# Designing a minibinder for the bacterial ribonuclease P protein component

Target sequence: MKTIQSLKGRNLFKEVYQRGRKIEDTGIRVFILKSSRSKYVKPDNSPDTSNRSKNIRIGIALTKSFGKAYIRNKAKRRIRAIYSELSNELREGFCIIIRIDSDFKNLMHQEEKRIIRSLFERAGLLNGDAHTSIQ

Starting binder: QRERKIREALSLFEDFLAIVYNWLEEEEEEEEKLSGEEKEEETEKILSDMLDMFFDMLRRAFRILNQ

All structures and binding effects described here are predicted by computation, not measured in a laboratory.

## 1. Asp15→Tyr + Asp56→Thr

The binder's Asp15, in helix 1, forms salt bridges with target Lys22, Arg29 and Arg99. Its Asp56, in helix 2, rests against target Gln18. What happens when both become uncharged?

Prediction: The variant is strongly deleterious and yields no reliable binding pose. Removing an acid from a cluster of positive charges is a likely cause, though Thr56 may contribute. The starting binder remains the parent sequence, on which the next variant is built.

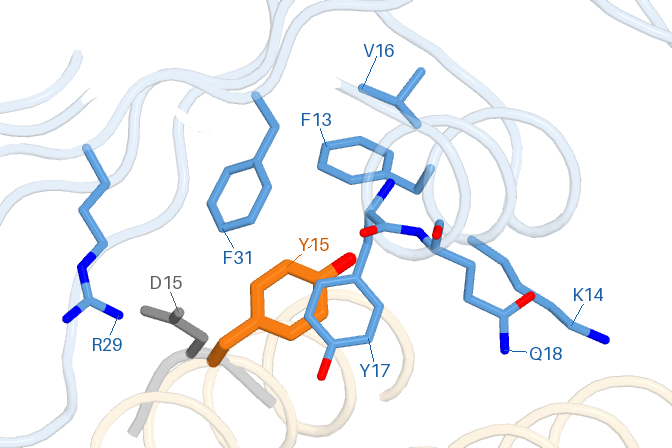
Asp15→Tyr, overlaid on the earlier design's pose near target Tyr17, Arg29 and Phe31, with the old side chain gray, the new one orange and target residues blue. These views use one predicted model apiece and draw its polar contacts as dashes; the discussion ignores those that don't recur across predictions.

## 2. Leu51→Lys + Met53→Phe

In helix 2, Leu51 makes no lasting target contact, while Met53 lies against target Lys14 and Tyr17. How do a lysine and an aromatic ring fare?

Prediction: Affinity increases, and this variant becomes the parent sequence. Phe53 keeps both partners, perhaps fitting them better with its flat ring, while Lys51 stays off the interface. Binder Glu14 and Asp56 gain salt bridges to target Arg99 and Lys14, respectively, although Asp15 loses target Lys22. Neither replacement can be credited alone.

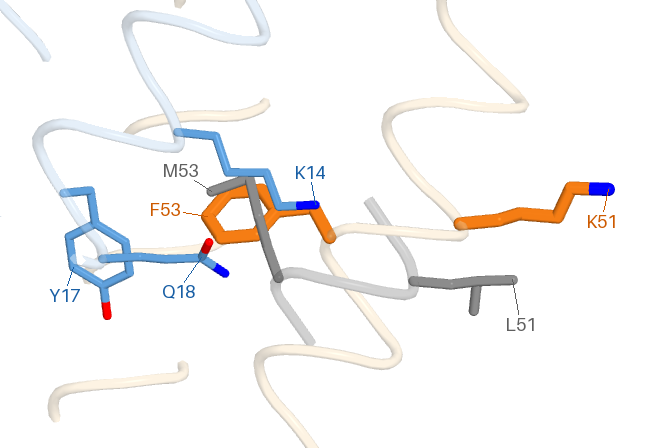
Met53→Phe and Leu51→Lys, with target Lys14, Tyr17 and Gln18.

## 3. Leu12→Tyr + Glu25→Lys

Binder Leu12 only grazes target Tyr17, and Glu25 pairs with target Arg72 and Lys76. What follows from enlarging one and reversing the other's charge?

Prediction: Affinity decreases sharply, with no dependable model of the complex. Lys25 would probably be repelled by the glutamate's former partners, although an effect of Tyr12 cannot be excluded.

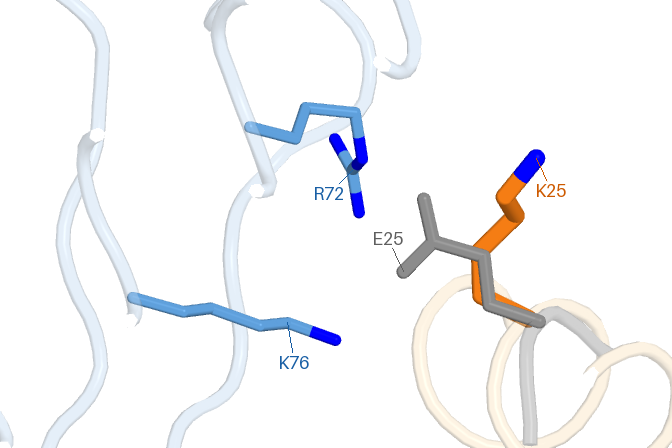
Glu25→Lys beside target Arg72 and Lys76.

## 4. Asp15→Ala + Asp49→Phe + Arg60→Ala

Binder Asp15 now hydrogen-bonds to target Tyr17 and bridges Arg29 and Arg99. Binder Asp49 pairs with target Arg10, and Arg60 brushes target Tyr17 and Gln18. Can nonpolar side chains serve here?

Prediction: The combination is highly deleterious, and its position on the target is uncertain. Neither alanine nor phenylalanine can form a salt bridge, so the lost acids probably matter most.

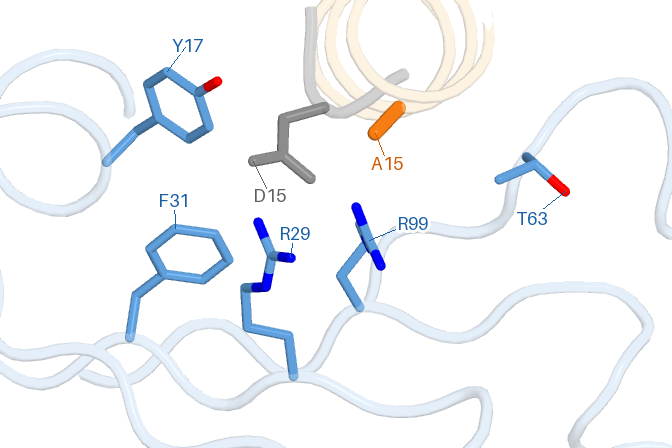
Asp15→Ala near target Tyr17, Arg29 and Arg99.

## 5. Glu14→Leu + Tyr21→Glu + Glu25→Asp

Along helix 1, Glu14 pairs with target Arg29 and Arg99, Tyr21 leans on target Lys64, and Glu25 pairs with target Arg72 and Lys76. What does rearranging the acids do?

Prediction: A large decrease in affinity results, and no convincing pose emerges. Leu14 cannot form salt bridges, Glu21 offers less packing surface, and the shorter Asp25 may not reach its partners. Any of these could be responsible.

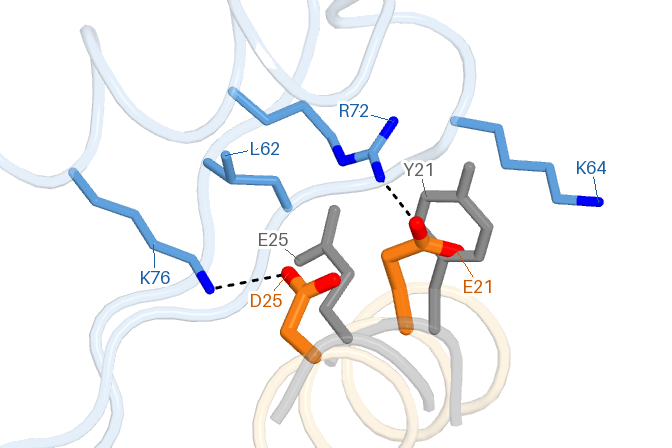
Tyr21→Glu and Glu25→Asp near target Lys64, Arg72 and Lys76.

## 6. Glu8→Lys + Tyr21→Met + Met57→Gln

Binder Glu8 and Met57 have no persistent target partners, while Tyr21 touches target Lys64. How does the binder respond to these three replacements?

Prediction: Together they are beneficial, giving a new parent sequence. Gln57 packs against target Tyr17 and hydrogen-bonds to it, Met21 settles against target Arg72, and Lys8 makes no steady contact. Binder Asn22 also gains a hydrogen bond to the backbone of target Ile60. The added polar contacts plausibly explain the gain.

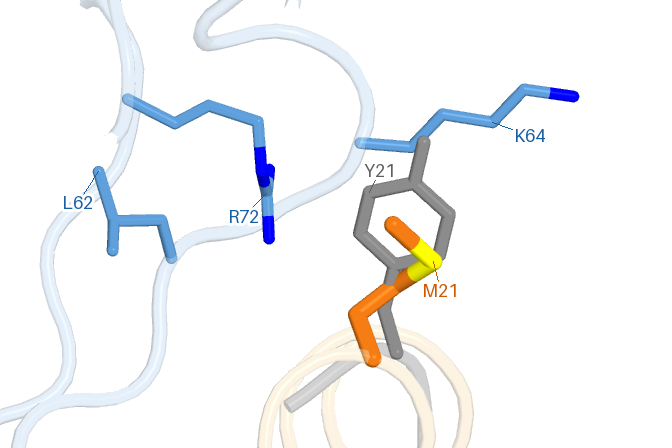
Tyr21→Met with target Leu62, Lys64 and Arg72.

## 7. Met21→Glu + Glu26→Trp + Ile46→Glu

Binder Met21 and Ile46 lie against target Arg72 and Arg10, respectively, and Glu26 pairs with target Lys8. What if acids face the arginines and a large ring faces the lysine?

Prediction: Affinity drops steeply, leaving no trustworthy pose. The nonpolar contacts may be worth more than extra charge, or Trp26 may be costly because it removes a salt bridge and adds bulk.

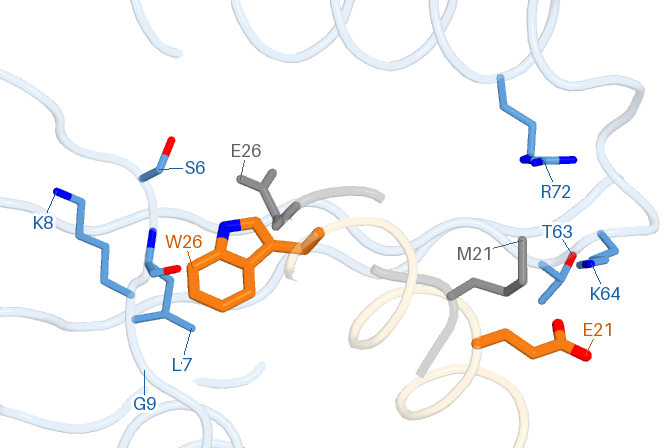
Glu26→Trp and Met21→Glu near target Lys8, Lys64 and Arg72.

## 8. Glu14→Ser + Phe53→Thr

Binder Glu14 touches target Thr63 and pairs with Arg99, while Phe53 covers target Lys14 and Tyr17. How do small hydroxyl-bearing side chains compare?

Prediction: They are strongly deleterious as a pair. Ser14 has no stable partner, and Thr53 hydrogen-bonds to target Lys14 but leaves Tyr17. Binder Ser11 and Asp15 both lose their bonds to target Arg29. New contacts elsewhere apparently cannot offset this disruption and the reduced hydrophobic bulk.

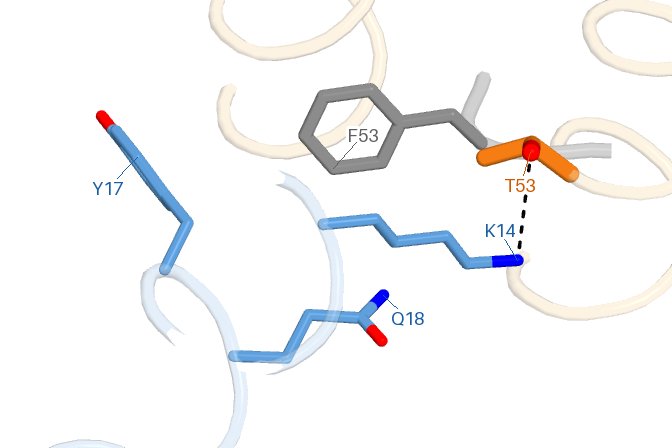
Phe53→Thr with target Lys14, Tyr17 and Gln18.

## 9. Asn22→Trp + Arg60→Met

Binder Asn22 touches target Phe13 and hydrogen-bonds to the Ile60 backbone, while binder Arg60 rests on target Tyr17. What is the effect of making both hydrophobic?

Prediction: Affinity decreases. Trp22 reaches target Leu7, Lys8, Phe13 and Ala61 but gives up the backbone bond. Met60 loses touch with the target, and binder Ser11 releases target Arg29. The broader packing seems insufficient to repay these losses.

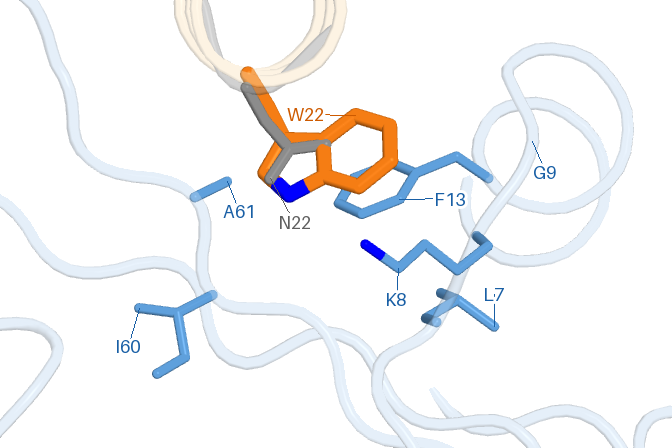
Asn22→Trp among target Leu7, Lys8, Phe13, Ile60 and Ala61.

## 10. Leu17→Tyr + Ile46→Leu

Leu17, in helix 1, has no regular target contact, and Ile46, in helix 2, sits against target Arg10. What do a ring and a change in branching bring?

Prediction: The variant is beneficial and becomes the parent sequence. Binder Tyr17 reaches target Thr63 and Lys64, while Leu46 stays on Arg10. Binder Glu26 gains salt bridges to target Lys76 and Arg80, Ala18 trades target Thr63 for Leu62, and Met21 leaves target Arg72. The ring's extra surface may help, but it is not tested alone.

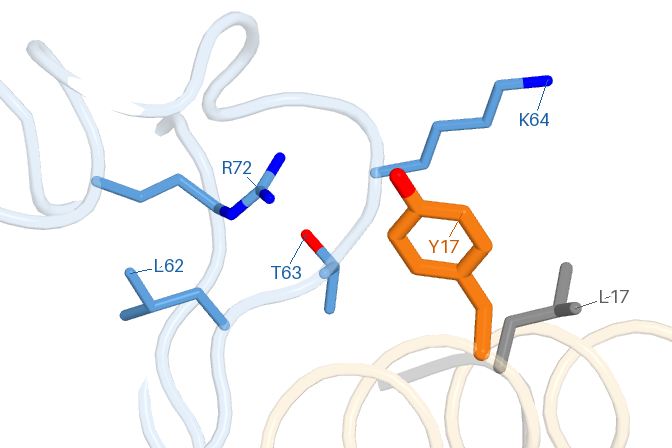
Leu17→Tyr near target Leu62, Thr63 and Lys64.

## 11. Tyr17→Arg + Glu30→Leu + Arg60→Leu

Binder Tyr17 lies on target Thr63 and Lys64, Glu30 pairs with target Lys8, and Arg60 hydrogen-bonds to the target's own Tyr17. How does this set of charge changes fare?

Prediction: It is deleterious. Arg17 retains only target Lys64, a like charge, and neither leucine holds a target contact. Binder Asn22 swaps its backbone bond for one to target Lys76. The cost is probably shared among several sites.

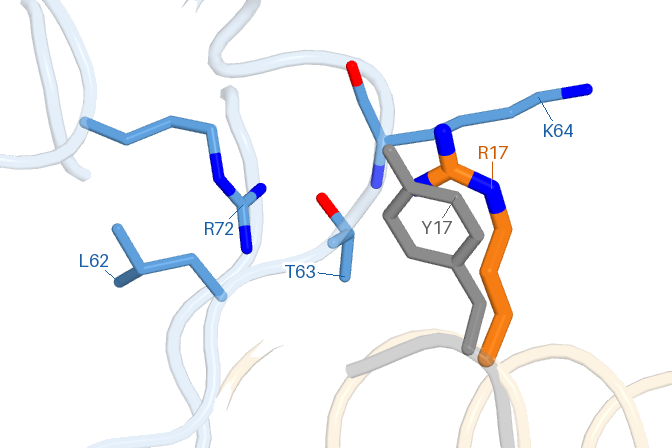
Tyr17→Arg near target Thr63, Lys64 and Arg72.

## 12. Arg7→Lys + Asn22→Val

Binder Arg7 has no steady partner, whereas Asn22 contacts target Phe13 and the Ile60 backbone. What happens with a conservative swap and a small hydrophobic residue?

Prediction: The effect is about neutral, and the parent sequence is kept. Lys7 remains unengaged, and Val22 packs against target Phe13 and Ala61. Its compact fit may compensate for losing the backbone bond and binder Glu26's bridges to target Lys76 and Arg80.

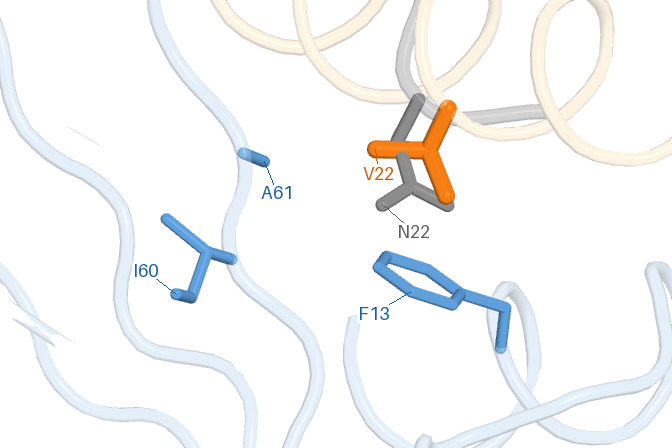
Asn22→Val with target Phe13, Ile60 and Ala61.

## 13. Glu14→Asn + Leu46→Phe + Phe53→Leu

Binder Glu14 now only skims target Arg99. Leu46 rests on target Arg10, and Phe53 on target Lys14 and Tyr17. How much do their identities matter?

Prediction: Affinity is essentially unchanged, so the parent sequence stays. Asn14 remains marginal, Phe46 keeps target Arg10, and binder Met21 regains target Arg72. Leu53 touches only target Lys14, suggesting that hydrophobic bulk here matters more than a ring touching target Tyr17.

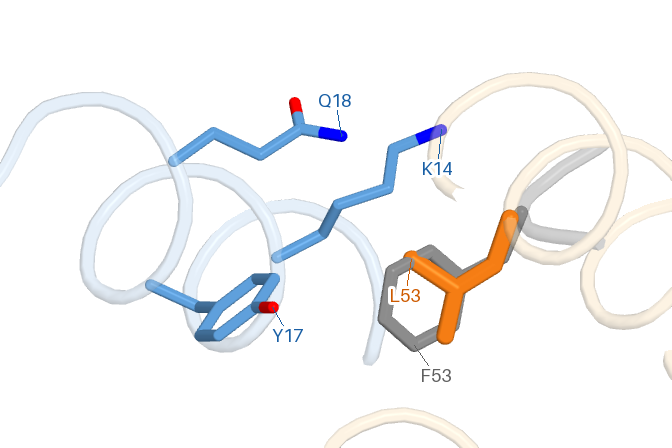
Phe53→Leu with target Lys14, Tyr17 and Gln18.

## 14. Glu42→Asp + Lys45→Glu + Leu46→Ile

Three helix 2 residues face target Arg10: Glu42 forms a salt bridge, Lys45 makes glancing contact, and Leu46 packs against it. What comes of reshaping this patch with an extra acid?

Prediction: Affinity decreases. Asp42 and Glu45 both pair with target Arg10, and Ile46 still packs there. Binder Glu26 loses target Lys76 and Arg80, but that also occurs in the neutral variant 12, so the contacts leave this decline unexplained.

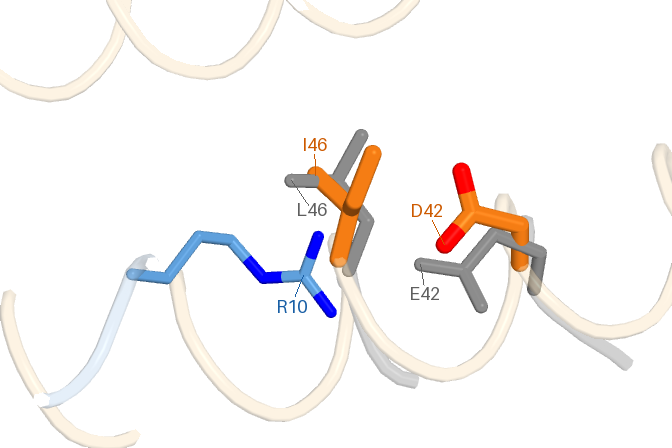
Leu46→Ile and Glu42→Asp around target Arg10.

## 15. Ala18→Ile + Ile19→Gln + Asp56→Ser

Binder Ala18 sits against target Ala61 and Leu62, and Ile19 against target Phe13 and Tyr17. Binder Asp56 bonds to target Lys14 and Gln18. How are these changes in size and polarity received?

Prediction: They are markedly deleterious. Ile18 meets target Thr63 and Arg99 instead, Gln19 keeps its partners and adds a hydrogen bond to target Tyr17, and Ser56 retains only target Gln18. Binder Asp15 loses its bonds to target Tyr17 and Arg29. Bulk at position 18 may displace helix 1, compounding the lost salt bridge at 56.

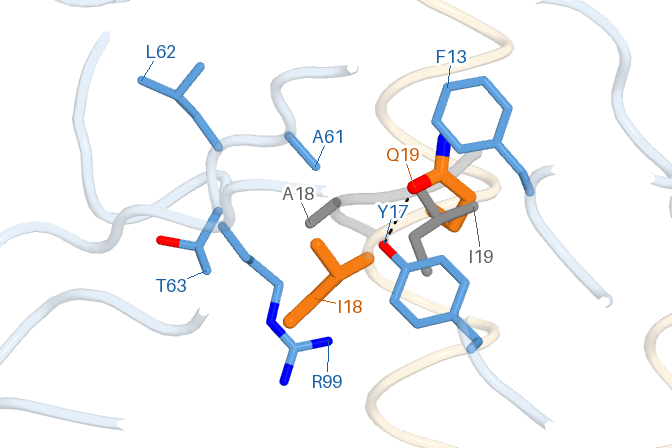
Ala18→Ile and Ile19→Gln near target Phe13, Tyr17, Ala61 and Thr63.

## 16. Ser11→Arg + Ala18→Leu + Glu27→Ile

Binder Ser11 hydrogen-bonds to target Arg29, Ala18 contacts target Ala61 and Leu62, and Glu27 pairs with target Arg10. What do these three replacements in helix 1 do?

Prediction: Affinity falls greatly. Arg11 puts positive charge beside target Arg29, and Ile27 hardly reaches target Arg10. Leu18, like Ile18, shifts to target Thr63 and Arg99, while binder Tyr17 loses Thr63. Repulsion, a missing salt bridge and crowding may all contribute.

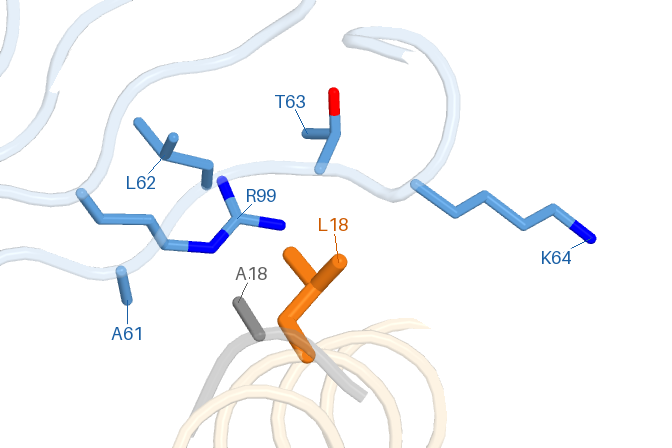
Ala18→Leu near target Ala61, Leu62, Thr63 and Arg99.

## What this target wants from a binder

The best design is variant 10, which carries the replacements from variants 2, 6 and 10. Its interface is modelled with confidence, and its predicted affinity is far above that of the starting binder.

Final binder: QRERKIRKALSLFEDFYAIVMNWLEEEEEEEEKLSGEEKEEETEKLLSDMKDFFFDQLRRAFRILNQ

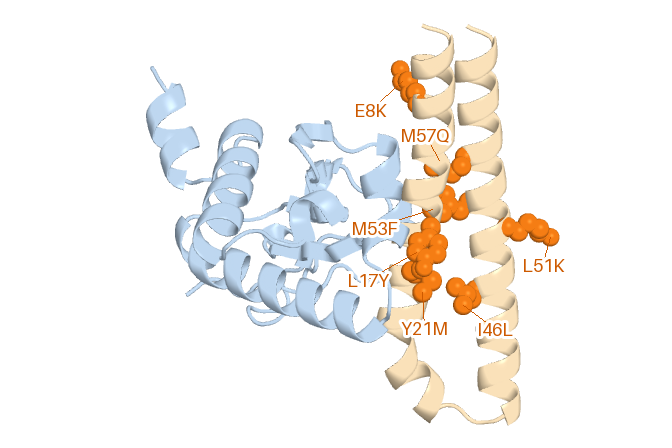
The final complex, with the target pale blue, the binder pale orange and side chains that differ from the start shown as orange spheres.

Because replacements are made in groups, the preferences at individual positions are inferences.

The predictions favor acids facing the target's basic residues: binder Asp15 at Arg29 and Arg99, Glu25 at Arg72 and Lys76, Glu30 at Lys8, Asp56 at Lys14, and Glu27, Glu42 and Asp49 around Arg10.

They also favor close packing. Binder Tyr17 covers target Thr63 and Lys64, a small Ala18 fits against Ala61 and Leu62, and binder Ile19 meets target Phe13 and Tyr17. Leucine or phenylalanine suits binder positions 46 and 53, and compact asparagine or valine suits 22. Hydrogen bonds complete the interface, from binder Ser11 to target Arg29 and from binder Gln57 and Arg60 to target Tyr17.

The predictions argue against positive charge at binder positions 11, 17 and 25, bulk at 18 and 22, removal of Asp15, and glutamate at 21 or 46. Even on this basic surface, an added acid does not guarantee higher predicted affinity.